A shallow mixture of oil and charge is a demanding surface to recognize. The site considered here, on the type III secretion system chaperone SpaK, sets aliphatic and aromatic side chains among acidic ones, so a binder must bury nonpolar surface without leaving nearby polar groups short of partners. All structures and binding outcomes described here were computed, not measured.

The target sequence was: MQYIDIATLVKDALLSGGCAADMIGDLDSHSTIALDFNWSPTIYVGRRDDDIWLWSRLCEYHENSVDLHAASLLKEMMKKLSWVRNDHLCFNEDQGYLELRGLVALSALEDGEKFREALEGFLERADTFRALLK

The starting binder, a nanobody, was: QVQLVESGGGSVQPGGSLRLSCVVSGYLSKSVPMGWFRQVPGKGLEWVSGILQVFNRTYYADSVKGRFTISQDNAKNTVYLQMNSLKPEDTAMYYCAAQEYVTVSVSDNLYWGKGTQVTVSS

Backbone model:
């Protein structure tokens, strides 16, 4: 598989969405990239081997809250997403936080606009799950 | 330099509507993340709404969901806040804010307008 420069991919996605080049901070292709906006969840973009992952912290992990909303969470996780490899996002618990994670499909890595659409979709799903967990 | 100029405030009776505008000029006249905050005298700033046009996402505080709508017109470098079904509790100075950078590794600073007053009273 060809090496994917996540810094270039993220930059191209933001440019495709209308962000000016001088609005984009320094990016390091060898580190996890955080897309941190004041009123949305932070999206993390990370590379592991040749795979590109997205993740976000949805909320603090509380077993009772997850149990209370389990049926709704499961139904929403069943939604198929073309920009995710094998169609589905997943949940993870890490350091006391409930995380949403997704392995980005190769088709969504083809250019900046497709990756921008994946980031948009990831935010939409994160917002949906956060609303279910409130 | 960067300037944010709010307009459209005023006095209105409960149940009325107002449309706030925020014109962005200078370096940040392009498609930056934008939002609205409000401040009741004697209280802190309260976030009201935000728009992240790069990802086609809009966000609202629970207290205004369903009543307020944020939108952006890039051709006019303007962000709007349509406020419907106004309540006395919505009385505040309203501030437009813009995110200086799309942060990928650092905390962002907000640029602020000078505010426009909204008063909802009988």
């Amino acid at each position: 598989m060809q090496y994917i420069d996540i810094a270039t991919l993220v930059k191209d996605a933001l440019l495709s969405g209308g962000c000016a080049a001088d609005m984009i901070g320094d990016l390091d292709s060898h580190s996890t990239i955080a897309l941190d906006f004041n009123w949305s969840p932070t999206i993390y973009v990370g590379r592991r081997d040749d795979d590109i992952w997205l993740w976000s912290r949805l909320c603090e992990y509380h077993e009772n809250s997850v149990d209370l909303h389990a049926a709704s969470l499961l139904k929403e996780m069943m939604k198929k997403l073309s920009w995710v490899r094998n169609d589905h996002l997943c949940f993870n618990e890490d350091q006391g936080y409930l995380e949403l994670r997704g392995l980005v499909a190769l088709s969504a890595l083809e250019d900046g606009e497709k990756f921008r659409e994946a980031l948009e979709g990831f935010l939409e799903r994160a917002d949906t799950f956060r609303a279910l967990l409130k | 330099q960067v300037q944010l100029v709010e307009s459209g405030g005023g006095s209105v009776q409960p149940g009325g509507s107002l449309r706030l505008s925020c014109v962005v000029s200078g370096y940040l006249s392009k498609s930056v993340p934008m939002g609205w905050f409000r401040q009741v005298p004697g209280k802190g700033l309260e976030w009201v709404s935000g728009i992240l046009q790069v990802f086609n996402r809009t966000y609202y505080a629970d207290s205004v969901k369903g009543r307020f709508t944020i939108s952006q017109d890039n051709a006019k470098n303007t962000v709007y806040l349509q406020m419907n079904s106004l309540k006395p509790e919505d009385t505040a100075m309203y501030y437009c804010a813009a995110q200086e950078y799309v942060t990928v590794s650092v905390s962002d600073n907000l640029y602020w307008g000078k505010g426009t007053q909204v008063t909802v009273s009988s």

Residues are numbered sequentially along each chain, not by an antibody scheme. Every replacement was in the binder, and each step was compared with the parent sequence, the best design up to that point.

The first step made two replacements in CDR2, F to L at position 55 and Y to S at position 59. F55 had lain against target L14, F37, R116, L119, E120 and L123, while Y59 touched target W39 and S40 and hydrogen-bonded to D127. Predicted binding was much weaker, and no reliable complex emerged. Removing both rings probably left too much surface uncovered.

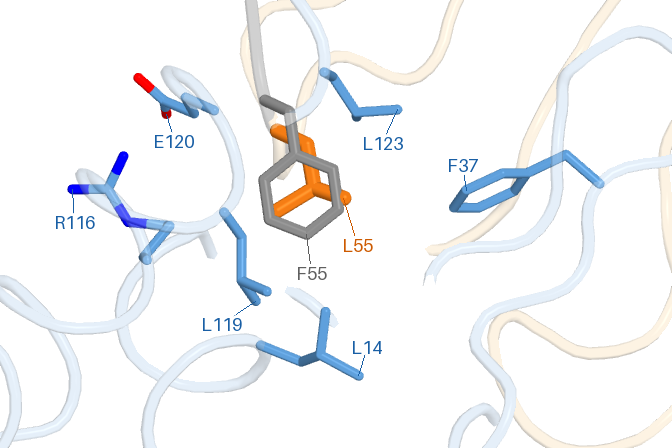
F to L at position 55 near target L14, F37, L119 and L123, with the old side chain gray, the new one orange and target residues blue. The close-ups each come from a single predicted structure, whose polar contacts are dashed; the text follows the consensus of the predictions, so the two can differ.

Next came G to L at position 50 in CDR2 and Y to F at position 101 in CDR3, which had only grazed target W39 and M23, respectively. The variant was far less likely to bind, by the model, and its placement was uncertain. Such light contacts explain little, although leucine may not have fitted where glycine had been.

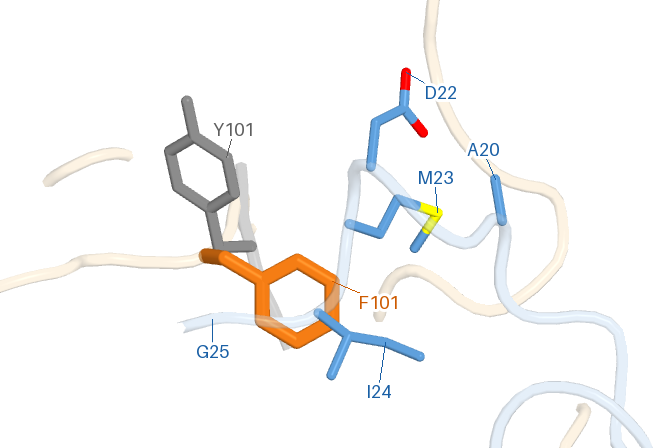
Y to F at position 101, with the variant laid onto the earlier pose, near target D22, M23 and I24.

The third step combined R to I at position 57 with T to S at position 103. R57, in CDR2, had rested on target L123 and E124 and formed a salt bridge with D127; T103, in CDR3, brushed target A34, L35 and D36. Computed binding went down. I57 touched target E120 and L123 but could not replace the salt bridge, and binder N56 lost its hydrogen bond to E120. This acidic helix seemed to suit a charged partner better.

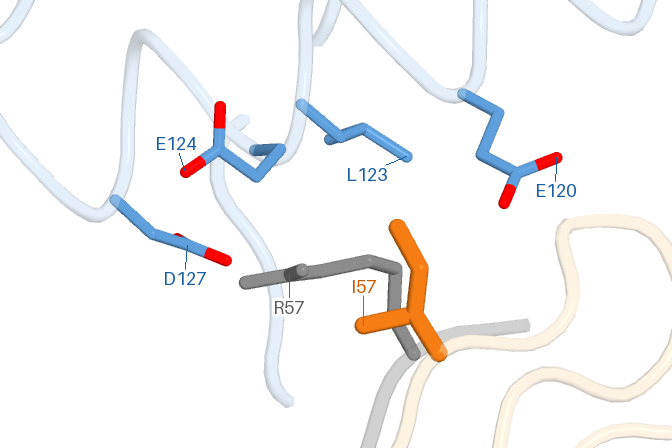
R to I at position 57 beside target E120, L123, E124 and D127.

V to I at position 54 was then paired with S to R at position 105. V54, in CDR2, had touched target L14 and G17 and made a backbone hydrogen bond to R116, whereas S105, in CDR3, had no lasting contact. Predicted binding was stronger, and this became the parent sequence. I54 kept those interactions and also leaned on R116, R105 just reached target D36, and binder M34 gained a backbone hydrogen bond to target W39. Either the added nonpolar bulk or the positive charge could have helped.

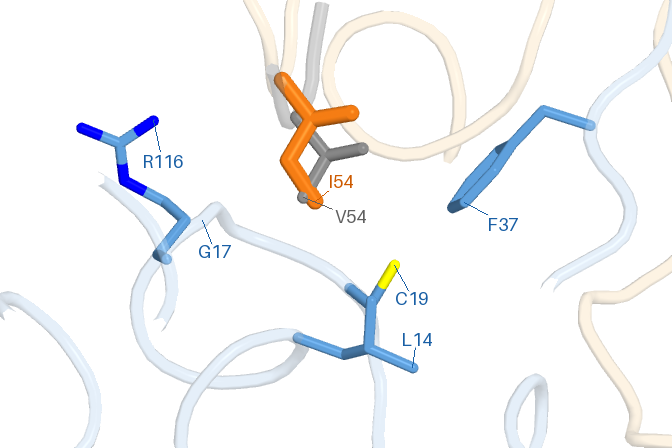
V to I at position 54 among target L14, G17, C19, F37 and R116.

The fifth step introduced R to K at position 57 and Y to W at position 59, both residues that had bonded to target D127. Computed binding fell sharply. K57 preserved the salt bridge and W59 the hydrogen bond, but the contact with target E124 disappeared, as did the bond from binder M34 to W39. Satisfying D127 was apparently not enough, and side-chain shape may also have mattered.

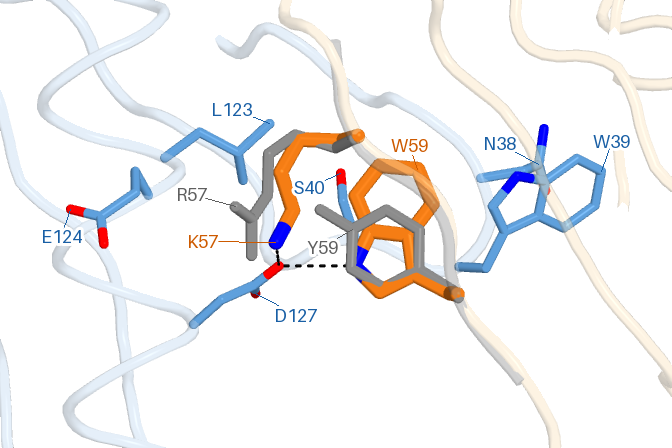
R to K at position 57 and Y to W at position 59 near target W39, S40, L123, E124 and D127.

M to L at position 34, in CDR1, accompanied I to V at position 54. M34 had bonded through its backbone to target W39, and I54 had covered target L14, G17 and R116. The model made this variant less likely to bind. L34 merely skimmed W39 and V54 no longer reached L14, so either loss could have been responsible.

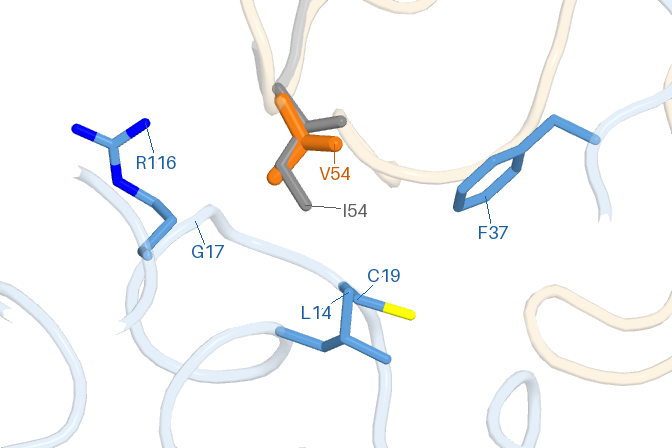
I to V at position 54 beside target L14, G17 and R116.

The seventh step shortened two CDR2 side chains, with L to V at position 52 and R to N at position 57. L52 had sat against target F37 and W39, and R57 had paired with D127. Predicted binding weakened greatly, leaving no dependable structure. Valine plausibly fell short of the aromatic rings, and neutral asparagine could form no salt bridge.

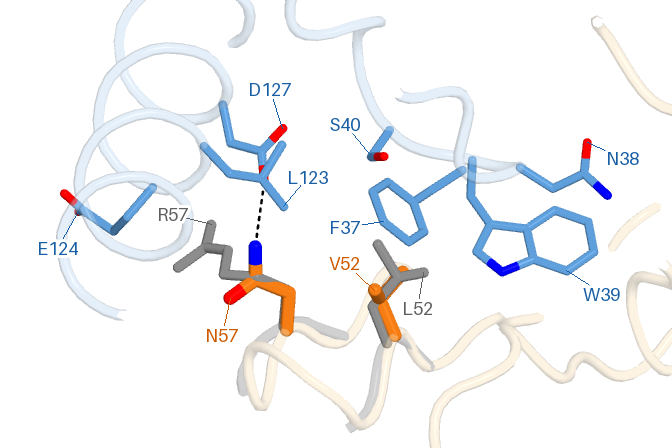
L to V at position 52 and R to N at position 57 near target F37, W39, L123 and D127.

I to V at position 54, beside target L14, G17 and R116, was tried again, now with L to I at position 110, a CDR3 residue barely in reach of target N38. Computed binding declined. V54 retained L14 and added C19 but stopped leaning on R116, and binder Y59 lost contact with target W39. Valine had now accompanied two declines, suggesting a preference for isoleucine, although it was never tested alone.

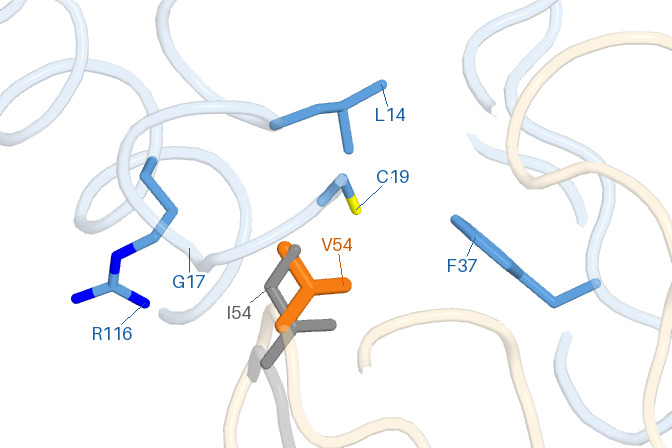
I to V at position 54 near target L14, G17, C19 and R116.

In the ninth step, P to Y at position 33 was joined by S to T at position 107. P33, in CDR1, had rested on target F37, while S107, in CDR3, made no persistent contact. Binding became much less likely, by the model, which found no convincing arrangement. A tyrosine ring may have been too large for the space beside F37.

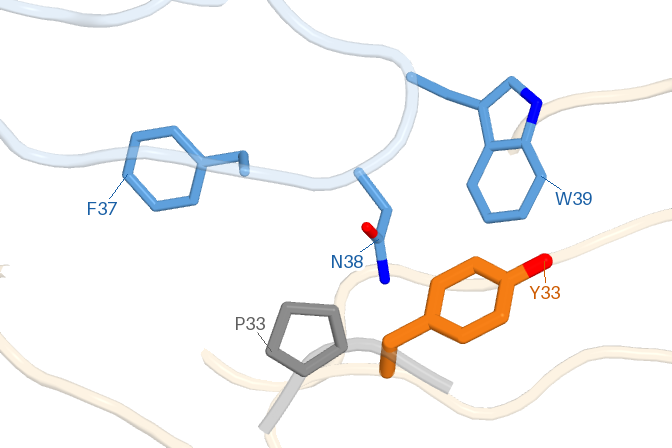
P to Y at position 33 beside target F37, N38 and W39.

L to Q at position 28 and Y to F at position 59 followed. L28, in CDR1, had grazed target M23, and the Y59 hydroxyl could bond to target D127. Predicted binding was weaker. Q28 held no steady contact, while F59 remained on target W39 and S40 but had nothing to offer D127. The missing hydroxyl was a likely cause.

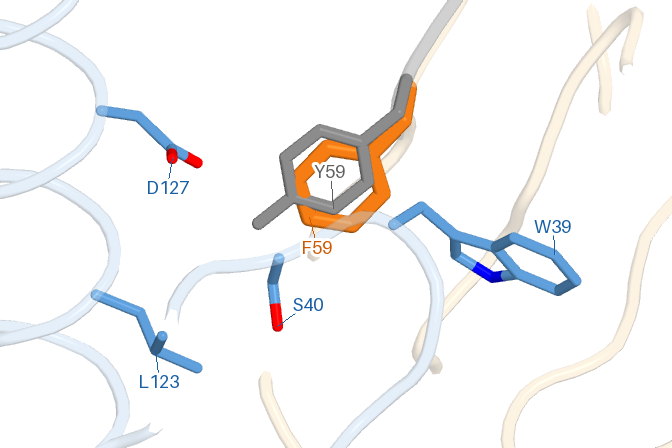
Y to F at position 59 near target W39, S40 and D127.

The eleventh step coupled V to S at position 32 with Y to I at position 59. V32, in CDR1, had lain on target M23, and Y59 had spanned target W39, S40 and D127. Computed binding dropped. S32 scarcely met M23, I59 kept only W39, and binder R57 loosened against target E124 and D127. Tyrosine may have steadied its neighbor besides making its own bond.

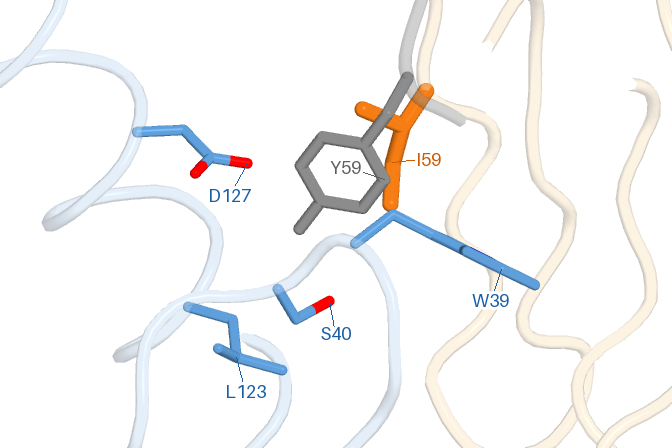
Y to I at position 59 near target W39, S40, L123 and D127.

Two CDR3 residues were then trimmed, T to S at position 103 and V to A at position 104. Both had brushed the target around A34 and D36. Predicted binding was essentially unchanged, and the parent sequence was retained. These faint contacts thinned and binder M34 lost its bond to W39, apparently at little cost. The tolerance of S103 here pointed to position 57 as the likelier source of the decline in the third step.

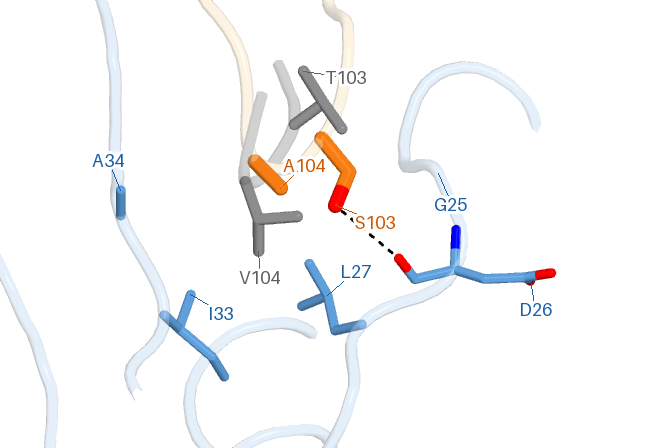
T to S at position 103 and V to A at position 104 near target G25, L27, I33 and A34.

The thirteenth step made G to A at position 35 and F to K at position 55. G35, in CDR1, had barely met target W39, while F55 covered target F37, L119, E120 and L123. The variant was far less likely to bind, by the model, and could not be placed with confidence. Despite the nearby glutamate, this largely nonpolar patch probably suited lysine poorly, though the added methyl group at position 35 could also have interfered.

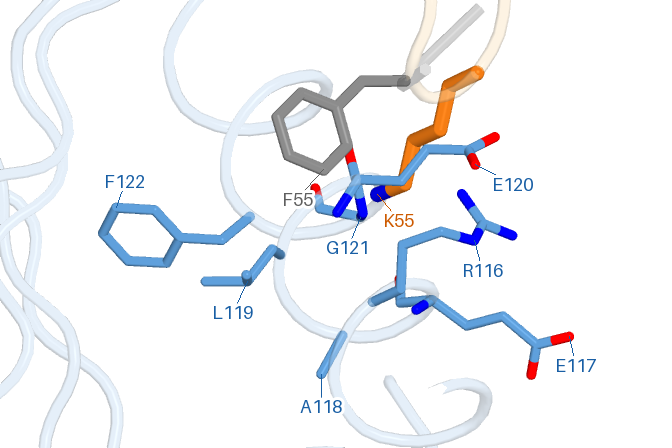
F to K at position 55, with the variant laid onto the earlier pose, near target R116, L119 and E120.

S to T at position 31, in CDR1, was combined with R to Y at position 57. S31 had touched target G18, and R57 had run along target L123, E124 and D127. Computed binding went down steeply, with no trustworthy complex. Tyrosine offered bulk but no charge, which fitted the view that this helix favored arginine.

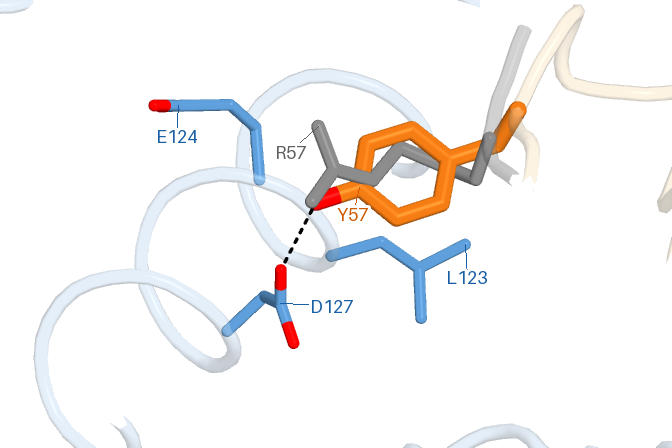
R to Y at position 57 beside target L123, E124 and D127.

The fifteenth step altered CDR1 with Y to A at position 27 and P to L at position 33. Y27 had touched target A20 and hydrogen-bonded to D22, and P33 had contacted target F37. Predicted binding was far weaker, and the binding mode was unresolved. Loss of the tyrosine, crowding by leucine, or both could account for this.

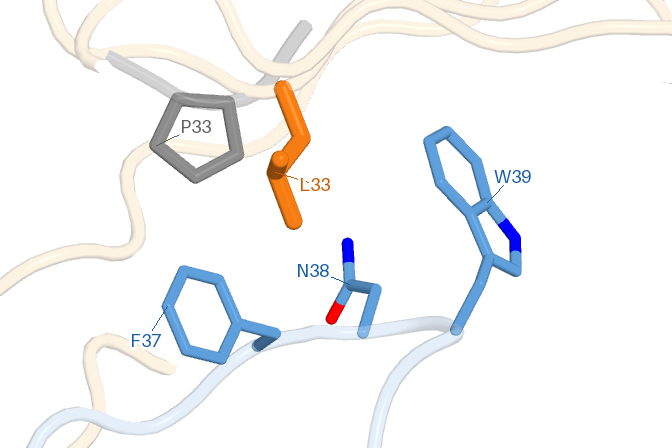
P to L at position 33 near target F37, N38 and W39.

In CDR3, E to M at position 100 was paired with V to S at position 106. The old residues had only skimmed target M23 and D36, respectively. Computed binding went up, and the variant became the parent sequence. M100 still barely met M23 and S106 made no steady contact, although binder Y27 and S31 gained hydrogen bonds to the target backbone at G18 and L14. Direct contacts did not explain the gain; removing a negative charge near an acidic surface may have contributed.

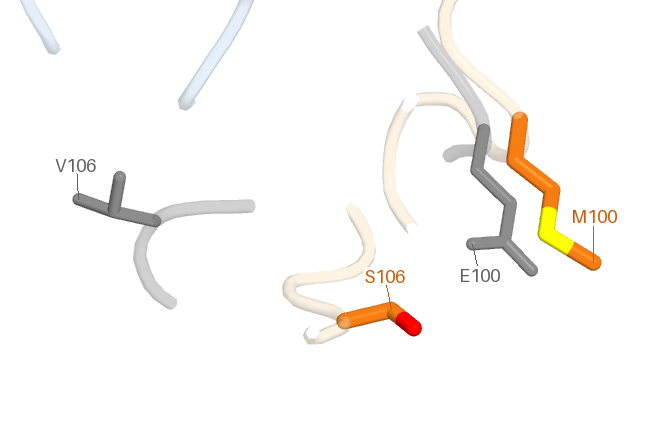
E to M at position 100 and V to S at position 106, with the old binder laid onto the new pose and no target residue close enough to be drawn.

The seventeenth step brought P to V at position 33 and V to I at position 102. P33 had touched target F37, and V102, in CDR3, had touched target L14, C19 and F37. The model rated this variant more likely to bind, and it was carried forward. Both new side chains reached target M23 while keeping F37, and I102 formed backbone-to-backbone hydrogen bonds with M23 and D36. Binder I54 also reached F37, although the new bonds from Y27 and S31 vanished. Modest branched side chains seemed to fill this nonpolar region well, where tyrosine and leucine at position 33 may have crowded it.

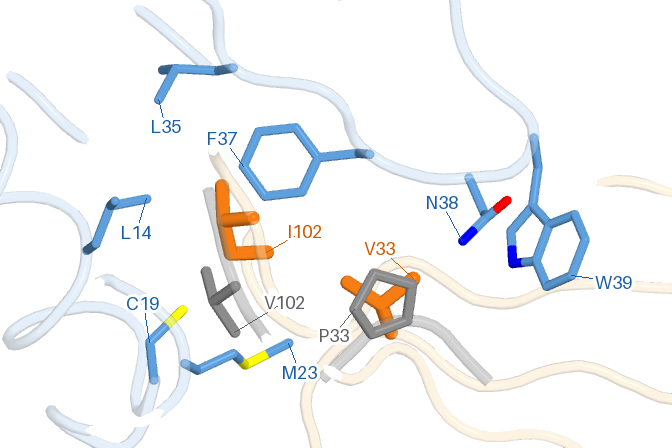
P to V at position 33 and V to I at position 102 among target L14, C19, M23 and F37.

V to T at position 32 was then made with Q to E at position 99. V32 had covered target G18, C19 and M23, and Q99, in CDR3, had hydrogen-bonded to target N38 and to the backbone of D36 and N38. Predicted binding was much weaker. T32 kept only C19, E99 lost the backbone bonds, and binder I102 lost its bond to D36. Glutamate cannot donate hydrogen bonds as the glutamine amide does and may have been repelled by D36, while threonine put a hydroxyl into nonpolar surroundings.

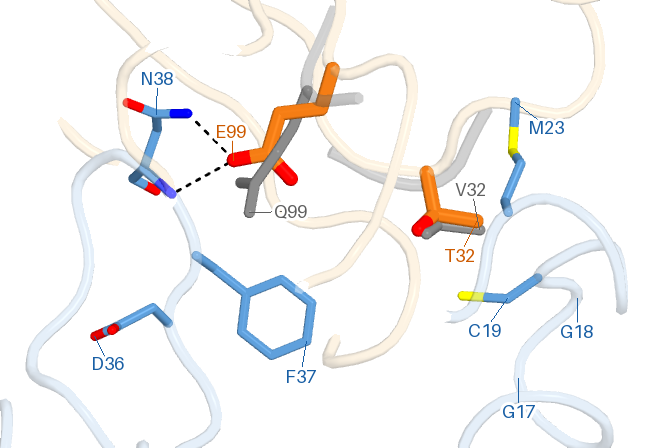
V to T at position 32 and Q to E at position 99 near target G18, C19, M23, D36 and N38.

The best design was therefore that of the seventeenth step, carrying V33, I54, M100, I102, R105 and S106. Its predicted binding was far stronger than that of the starting nanobody, and its interface was modelled with confidence.

Its sequence was: QVQLVESGGGSVQPGGSLRLSCVVSGYLSKSVVMGWFRQVPGKGLEWVSGILQIFNRTYYADSVKGRFTISQDNAKNTVYLQMNSLKPEDTAMYYCAAQMYITVRSSDNLYWGKGTQVTVSS

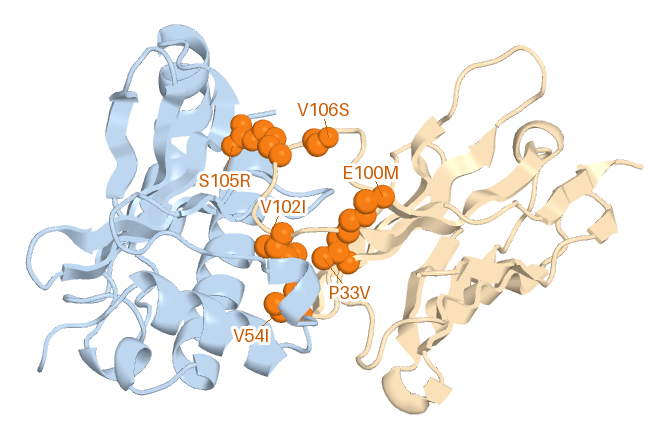
The whole final complex, with the target pale blue, the binder pale orange and side chains that differ from the start as orange spheres.

Because replacements came in pairs, preferences at single positions remained inferences. The predictions favored compact nonpolar side chains, binder V32, V33, I54 and I102, over the patch formed by target L14, M23 and F37, with L52 against target F37 and W39 and the F55 ring against L119 and L123. At the polar margins they favored R57 and Y59 at target D127, a neutral amide at position 99 beside target D36 and N38, and possibly R105, which formed a salt bridge with D36 in the final model. They argued against large residues at position 33, enlarging the glycines at positions 35 and 50, polar groups at positions 32 and 55, negative charge near target D36, and even conservative substitutes for R57 and Y59.